The target is a helix-turn-helix protein from Cyanobacteriota.

Target sequence: MGRAGKALKQVLENYDISQNKLAVALGVRRSVVYRWYHELTDPTAETVAEIATALKSINPEAAAEFIRLYVGDFL

Starting antibody Fv, with its heavy (HC) and light (LC) chains each numbered sequentially: VH: QVQLVQSGAEVKKPGASVKVSCKASGYTFTDYAMEWVRQAPRQGLEWMGEIYSKFGTARLNQKFKDRVTMTRDTSTSTVYMELSSLRSEDTAVYYCARYDSGDGLDYWGQGTLVTVSS VL: DIVMTQTPLSLSVTPGQPASISCRSSQSVDLSPDMTELYWYLHKPGQPPQLLIYEASKRASGVPDRFSGSGSGTDFTLKISRVEAEDVGVYYCMQPMYEHITFGGGTKVEIK

A model of the two together, with the target as the first chain:
């Protein structure tokens, strides 16, 4: 159970971004995003930055919300 | 209609390089990855690597790591696979195939025969 | 790399008779209980490979219902209920779940 995976799932659902579209933007196979989405594994901290960058290329508001959900409570 | 059209057959000497092209049409090129798969005579299918069209990120089979380069040109919707330091065992038909996570490798190019002979 | 082992290496089948092909992976290809990343392809002479089965058991568009896939985890089976002349070729299982996409070694199906 991981904070980054939870944030990612909410953002993909709220902004109607498919797992495949994110995977292509990241340069990873869909199974990698699937595991995060279904909370089977959690992204590492370095991977979180890569996810945010990929989301920004798709929808900057989705990227901002991802970061807010991931660490916004600590600000 | 989705279509993948590859460059023509090539004959090469050992030690040379070959660059095979795969031109895509009928879909949004930047929304998919492209895979490269080869088949040597009397052998099975062997995955060589993939390229993600949006940013050009490539992931390569470790077997080929120092000999394969994959690139793409979004303006022509074309991917390229270059194999260097050719050996006779690189004689094969080389395929490009589109990866769709729901359907796997759903559309394939016609194949490009590369013959490496001394 | 995940090794995909197919048996048998070849089949010679009387037309109209069933055929069964096994694929075993060295590690599970289940992403979850509801998602299995196991695919079957047919490579006919003179054509590129074509998708038959996706997600272990789902037939691709246009594939006749005499083809069926089953299995989970590491053990998978492709069945052809009645082999026809057009089914001749080499069958491959494939997994795209791990970093390297890997294919089985192939099973050649011929008509007796």
């Amino acid at each position: 159970m991981g904070r980054a995976g939870k944030a990612l799932k909410q953002v993909l659902e709220n902004y109607d971004i498919s797992q495949n579209k994110l995977a292509v933007a990241l340069g990873v196979r869909r199974s990698v995003v699937y595991r995060w989405y279904h909370e089977l594994t959690d992204p590492t901290a370095e991977t979180v930055a890569e996810i945010a960058t990929a989301l920004k290329s798709i929808n900057p508001e989705a990227a901002a919300e991802f970061i807010r959900l991931y660490v916004g409570d600590f600000l | 209609q989705v279509q993948l059209v590859q460059s023509g057959a090539e004959v090469k000497k050992p030690g040379a390089s070959v660059k095979v092209s795969c031109k895509a049409s009928g879909y949004t090129f930047t929304d998919y990855a492209m895979e490269w798969v080869r088949q040597a005579p009397r052998q099975g299918l062997e995955w060589m690597g993939e390229i993600y069209s949006k940013f050009g990120t490539a992931r390569l089979n470790q077997k080929f790591k120092d000999r394969v380069t994959m690139t793409r040109d979004t303006s022509t919707s074309t991917v390229y696979m270059e194999l260097s330091s050719l050996r006779s065992e690189d004689t094969a038909v080389y395929y490009c195939a589109r990866y769709d996570s729901g359907d796997g490798l759903d559309y394939w190019g016609q194949g490009t025969l590369v013959t490496v002979s001394s | 790399d995940i090794v995909m082992t197919q048996t048998p290496l070849s089949l010679s089948v009387t037309p109209g008779q069933p055929a069964s092909i096994s694929c075993r992976s060295s590690q599970s290809v289940d992403l979850s209980p509801d998602m299995t990343e196991l695919y079957w392809y047919l490579h006919k002479p003179g054509q590129p490979p074509q998708l038959l089965i996706y997600e272990a058991s789902k037939r691709a568009s246009g594939v006749p219902d005499r083809f069926s896939g089953s299995g989970s985890g590491t053990d998978f089976t492709l069945k052809i209920s009645r082999v026809e002349a057009e089914d001749v070729g080499v069958y491959y299982c494939m997994q795209p779940m791990y970093e390297h996409i890997t294919f089985g070694g192939g099973t050649k199906v011929e008509i007796k």

The structures here are computed rather than measured, so read every effect on binding as a prediction.

Is HC D31I/LC M97L worth making? Not for binding: little or no change is expected, and the starting design remains the incumbent. HC position 31, in CDR-H1, only grazes the target around V24 as either aspartate or isoleucine. In CDR-L3, LC M97 hydrogen-bonds through its backbone to target S31 and R35, and leucine keeps the bond to S31. Neither side chain seems to contribute much in this pose.

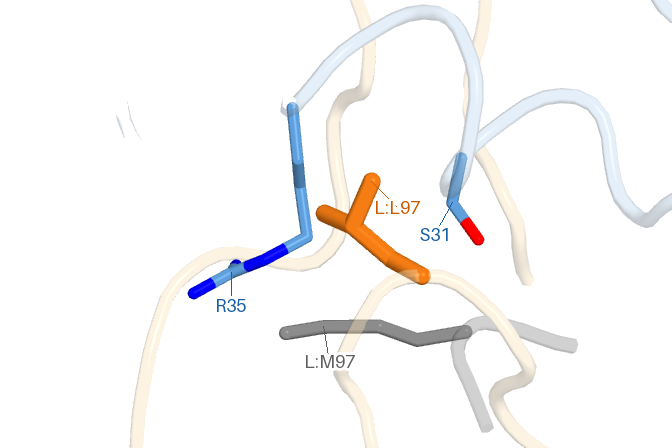
LC M97L beside target S31 and R35, with the old side chain in gray, the new one in orange and target residues in blue. Throughout, dashed lines are the polar contacts of just the one model drawn; the text follows the consensus of the predictions, so the two can differ.

What is the verdict on HC G102T/LC Y98Q? Beneficial, by prediction, and this mutant becomes the incumbent. Threonine brings HC position 102, in CDR-H3, just within reach of target R30, while LC Q98 keeps the backbone hydrogen bond that tyrosine makes to target R29. Elsewhere, HC K54 gains a hydrogen bond to the backbone of target A25, and the LC L31 backbone gains one to target Y34. These may outweigh a new, potentially repulsive approach between HC R59 and target R35.

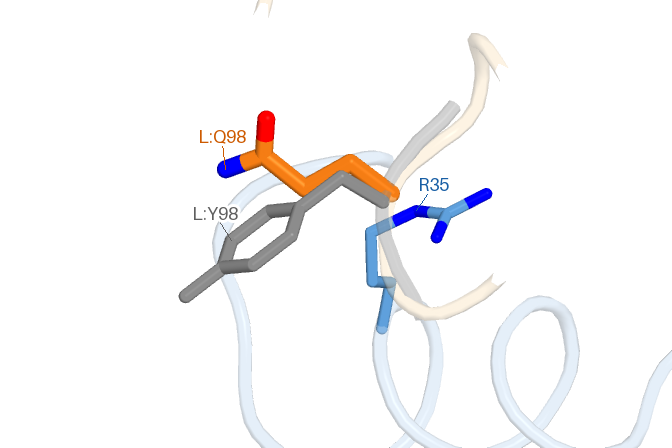
LC Y98Q with target R35, the old binder laid onto the new pose.

Would you expect HC Y52L/S101K to help the binder engage the target? No, it is predicted to hinder engagement. Leucine in CDR-H2 still rests against target V28. Lysine in CDR-H3 keeps the backbone hydrogen bond to target R30 and adds packing against N20 and V24, and HC R59 moves away from target R35. These contacts do not explain the decline.

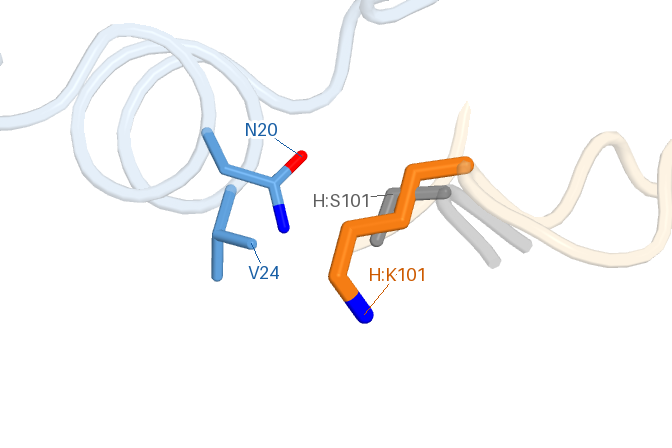
HC S101K with target N20 and V24.

Is binding increased, decreased or unchanged by HC E35K/LC P96G/LC I101F? Greatly decreased, the prediction says. In the incumbent, all three positions sit by target R29: HC E35 brushes it, LC I101 packs against it, and the LC P96 backbone hydrogen-bonds to it and to target S31. The mutant cannot be placed reliably on the target. A positive charge near that arginine, a looser CDR-L3 and a bulky ring are all plausible causes.

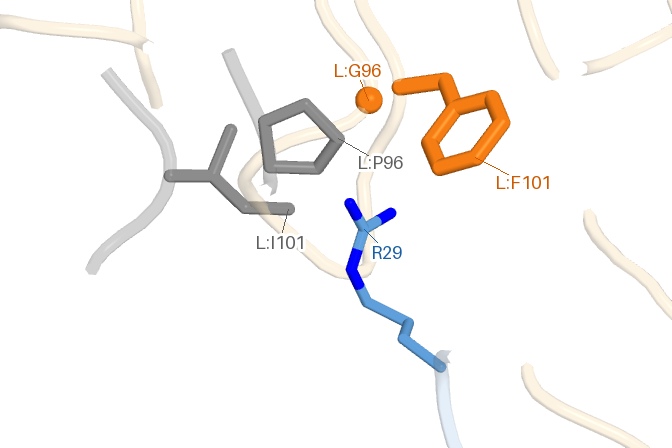
LC P96G/I101F with target R29.

Does binding drop with HC Y52K/HC Y99S/LC P96T? No, predicted binding climbs sharply, making this the new incumbent. HC K52 keeps the tyrosine's contact with target V28 and adds a salt bridge to target E50. Lysine suits such a spot, with a hydrocarbon stem for the valine and a charged tip for the glutamate. Packing against target R29 passes from HC position 99, now much smaller, to LC T96, which gives up the proline's backbone hydrogen bonds.

The pose also shifts. HC D31 settles against target V24, LC L31 trades target R30 for R35, and HC S101 now bonds backbone to backbone with target R30. With so much moving, no single substitution can take the credit.

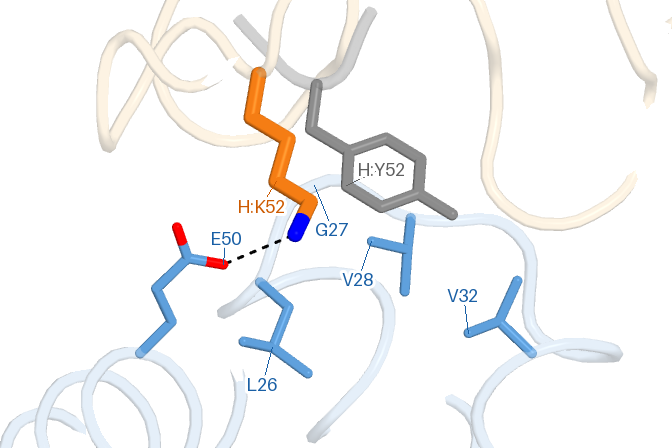
HC Y52K with target L26, G27, V28, V32 and E50.

Is HC S99Y/LC L31R worth it? Probably not: binding is predicted to fall steeply, and no dependable pose emerges. LC L31, in CDR-L1, lies against target S31, Y34 and R35, so an arginine there would put one positive charge beside another. The restored HC tyrosine, though tolerated earlier, may also no longer fit by target R29 in the shifted pose.

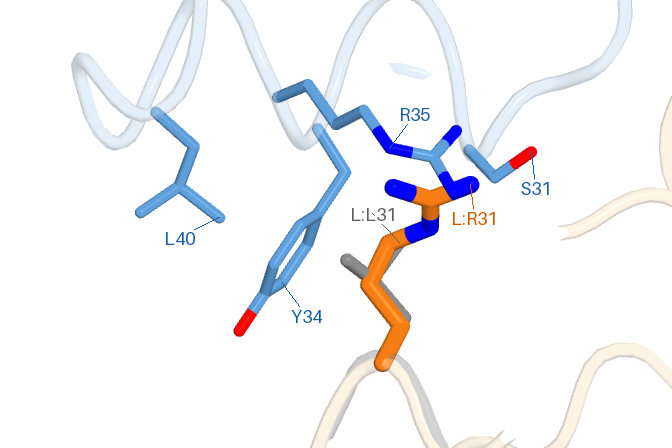
LC L31R laid onto the earlier design's pose, with target S31, Y34, R35 and L40.

And the verdict on HC D31E/LC L31Y/LC M35E? Strongly detrimental, as modelled. HC E31 has only a light hold on target V24. LC Y31 gains a hydrogen bond to target Q19 but leaves R35, and LC E35 forms a salt bridge with target R30 while giving up the methionine's packing against S31 and Y34. Nearby, LC E37 switches its salt bridge from target R35 to R30. The new polar contacts apparently fail to repay the disruption of CDR-L1.

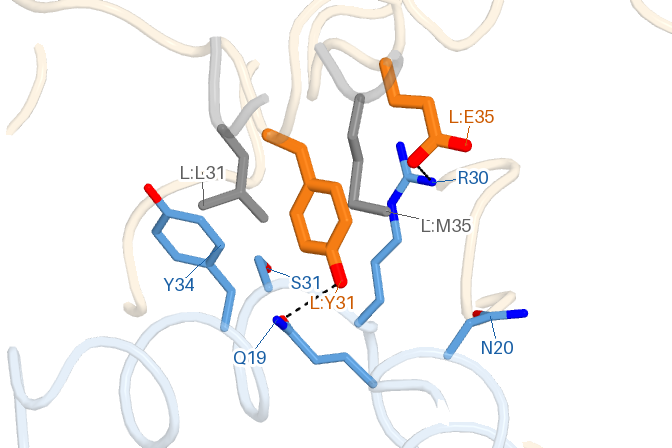
LC L31Y/M35E with target Q19, N20, R30, S31 and Y34, the old binder laid onto the new pose.

Should HC T57K/LC M35Q help engagement? No, it is expected to hinder it badly. HC T57, in CDR-H2, hydrogen-bonds to target E50, whereas the longer lysine hardly engages that residue despite its complementary charge. LC Q35 keeps target R30 but loses S31 and Y34, and LC E37 loses its bonds to target S31 and R35. Either region could account for the damage.

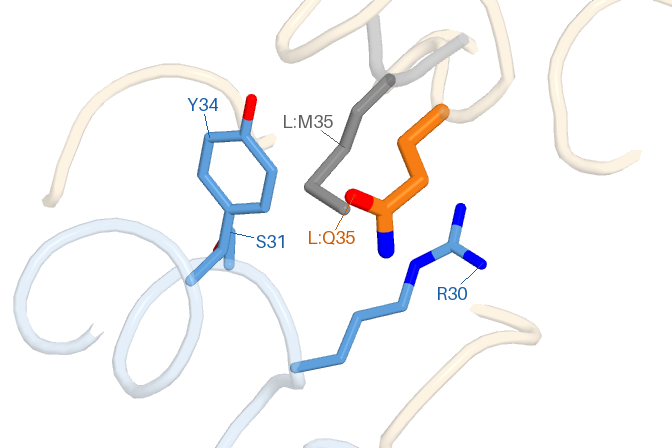
LC M35Q with target R30, S31 and Y34.

Does HC F55L/HC T102I/LC L31F raise binding, lower it or leave it alone? It lowers predicted binding a great deal, leaving no trustworthy pose to inspect. In the incumbent, HC F55 covers target L26, E50 and T53, HC T102 skims N20 and R30, and LC L31 fits against S31, Y34 and R35. Removing a ring from CDR-H2 may leave a gap, and adding one to CDR-L1 may crowd it.

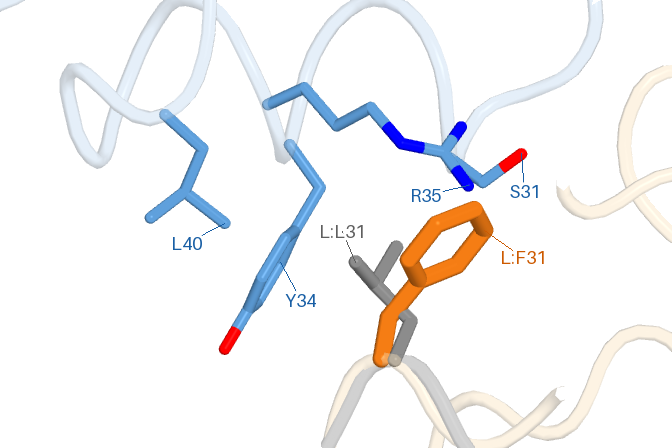
LC L31F laid onto the earlier design's pose, with target S31, Y34, R35 and L40.

Would dropping HC T102Y/LC D34S from the panel mean missing a better binder? No, its predicted binding declines. HC Y102 packs against target N20 and R30, which threonine only skims, and LC position 34 stays at the fringe of target R30. Losing a negative charge near that arginine might matter, but the contacts offer no clear explanation.

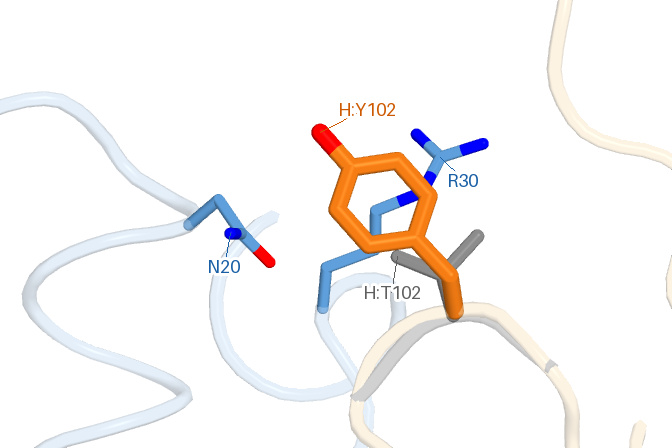
HC T102Y with target N20 and R30.

Is HC D31H/K54A worth making? Probably, yes. A gain in binding is predicted, and this mutant takes over as incumbent. Histidine rests on target V24 as aspartate does, while alanine gives up the lysine's hydrogen bond to the target A25 backbone and just reaches L26. The contacts alone do not explain the gain, though this nonpolar stretch may prefer fewer charged neighbors.

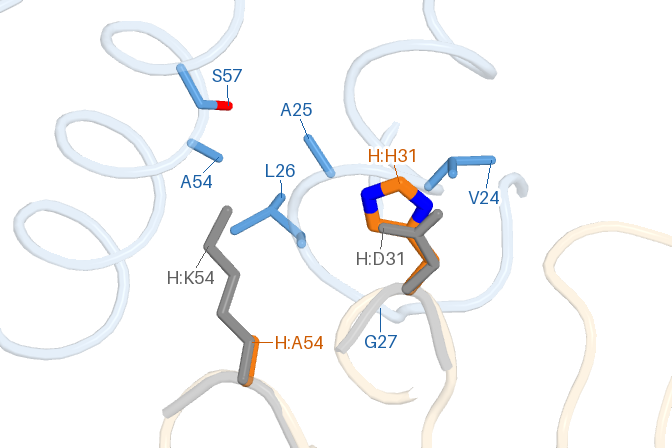
HC D31H/K54A with target V24, A25, L26 and G27.

What is the verdict on HC T57S/LC M35F/LC E37D? Very detrimental, by prediction. HC S57 keeps the hydrogen bond to target E50, and LC F35 touches the same residues as methionine. LC D37 still bonds to target S31 but, one carbon shorter than glutamate, loses the salt bridge to R35. That loss is a reasonable suspect, although LC S32 also slips off target Y34.

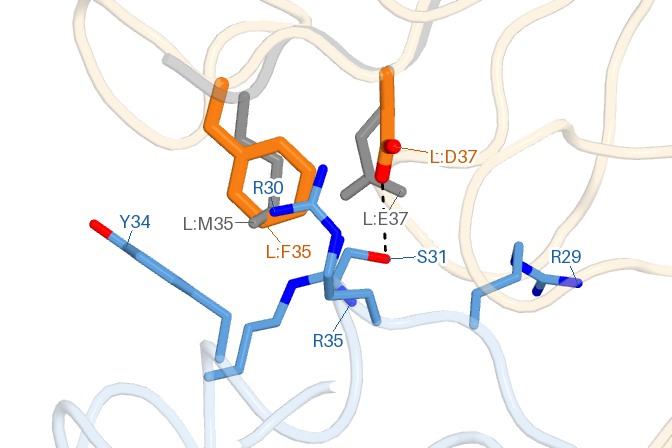
LC M35F/E37D with target R29, R30, S31, Y34 and R35.

Would you expect HC E35D/HC F55W/LC D34I to help? No, modelled engagement is far poorer. In the incumbent, HC E35 forms a salt bridge with target R29, and the shorter aspartate makes no lasting contact. LC I34 removes an acid from the edge of target R30. HC W55 preserves the ring's packing and adds a hydrogen bond to the target L26 backbone, so the changes near the arginines look the likelier cause.

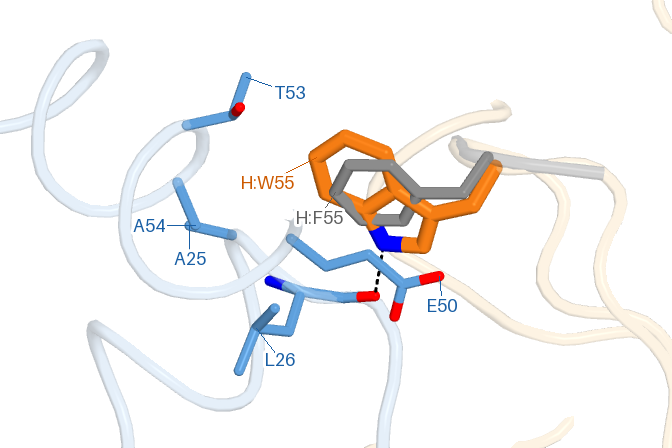
HC F55W with target A25, L26, E50, T53 and A54.

Is binding increased, decreased or unchanged with HC D100I/LC Y39L? Decreased, and by a large predicted margin. Both original residues only brush target R29; isoleucine still does, and leucine loses touch. Although new contacts appear elsewhere, hydrogen bonds vanish between HC S99 and target R29, HC S101 and target N20, and LC E37 and target S31. Residues at the margin may be holding their neighbors in place.

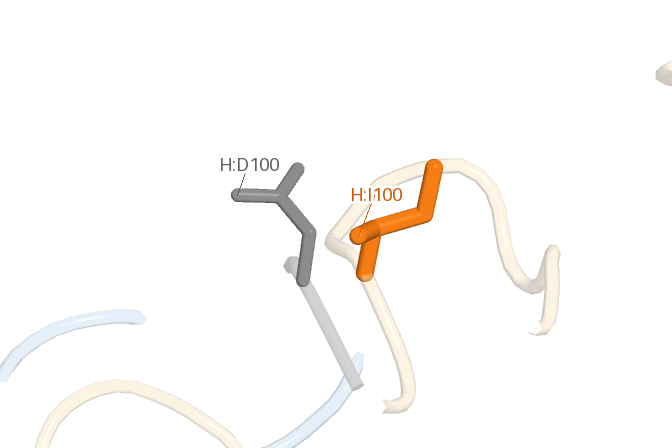
HC D100I, with no target residue close enough to be drawn.

Does binding drop with HC H31L/LC M35I? Yes, it is predicted to drop. HC L31 still sits against target V24, and LC I35 against target R30, S31 and Y34. HC T102 gains packing against target R30, but HC S99 loses its hydrogen bond to R29. That loss, or a poorer fit of branched isoleucine in place of flexible methionine, could be responsible.

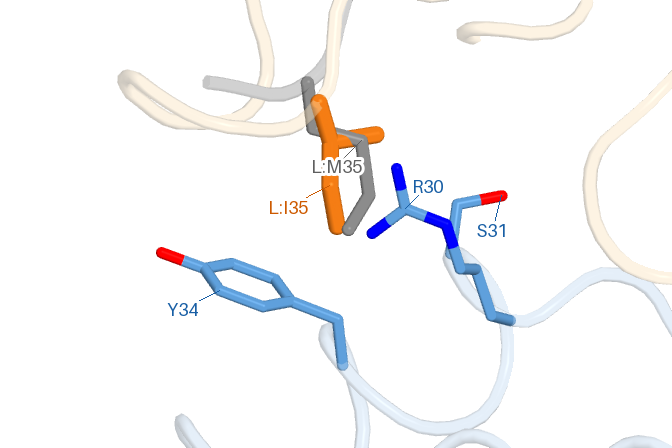
LC M35I with target R30, S31 and Y34.

Would leaving out HC T102Q/LC E37Y mean missing a better binder? No, computed binding declines sharply. HC Q102 remains peripheral, near target R30. LC Y37 leans on target S31 but replaces neither the glutamate's hydrogen bond to it nor the salt bridge to R35. Target R29 also loses its bonds to HC E35 and HC S99, and new contacts from HC D103 apparently do not compensate.

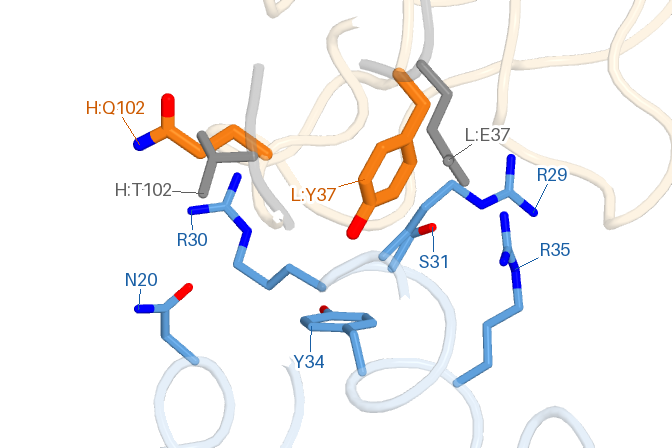
LC E37Y/HC T102Q with target N20, R29, R30, S31, Y34 and R35.

Is HC F55Y/LC E37T/LC E55W worth it? Probably not, as a large fall in binding is predicted. HC Y55 packs much like phenylalanine, but LC T37 loses hold of target S31 and R35, and tryptophan in CDR-L2 removes the salt bridge from LC E55 to target R30. HC S99 and HC S101 lose their hydrogen bonds too. Depriving two arginines of their acidic partners is probably much of the cost.

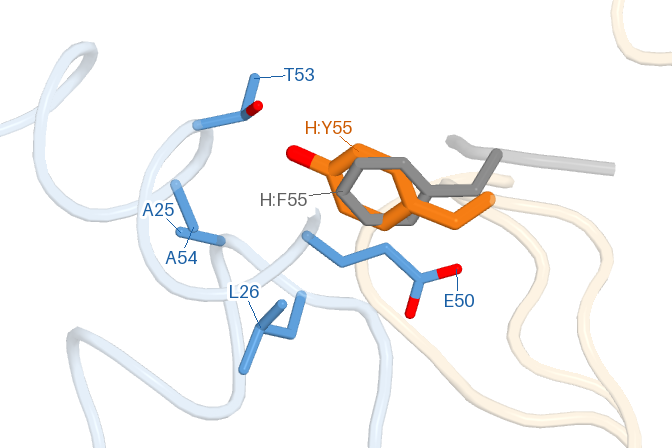
HC F55Y with target A25, L26, E50, T53 and A54.

The best design overall is the incumbent carrying HC D31H/Y52K/K54A/Y99S/G102T and LC P96T/Y98Q. It is predicted to bind far better than the starting design, and its interface is modelled with confidence.

Final sequence: VH: QVQLVQSGAEVKKPGASVKVSCKASGYTFTHYAMEWVRQAPRQGLEWMGEIKSAFGTARLNQKFKDRVTMTRDTSTSTVYMELSSLRSEDTAVYYCARSDSTDGLDYWGQGTLVTVSS VL: DIVMTQTPLSLSVTPGQPASISCRSSQSVDLSPDMTELYWYLHKPGQPPQLLIYEASKRASGVPDRFSGSGSGTDFTLKISRVEAEDVGVYYCMQTMQEHITFGGGTKVEIK

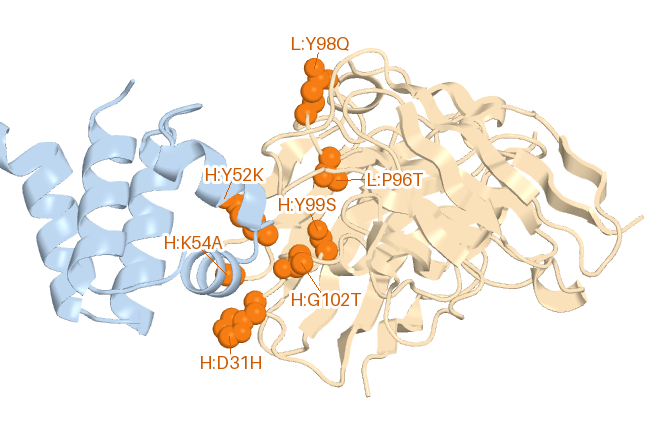
The whole final complex, with the target in pale blue, the binder in pale orange and side chains that differ from the start as orange spheres.

The predictions favor a binder that meets this target's arginines with glutamates: HC E35 and HC E50 for target R29, LC E55 for target R30, and LC E37 for target R35. Small polar residues complete that network, with HC S99 and LC T96 at target R29 and HC S101 bonding to target N20 and R30. At target E50 the charges reverse, and the favored partners are HC K52 and a short hydroxyl side chain at HC position 57.

Around those charges, the predictions favor close packing: leucine and methionine at LC positions 31 and 35 against target S31 and Y34, phenylalanine at HC position 55 over target L26 and T53, and the pairing of HC H31 and HC A54 along target V24 to L26.

They disfavor shortening or replacing the arginine-binding glutamates, putting rings or charges at LC positions 31 and 35, and disturbing the HC D100 and LC Y39 pair. Every mutant combines substitutions, so these preferences are inferences, but added contacts repeatedly fail to improve predicted binding when existing salt bridges and hydrogen bonds to the arginines are lost.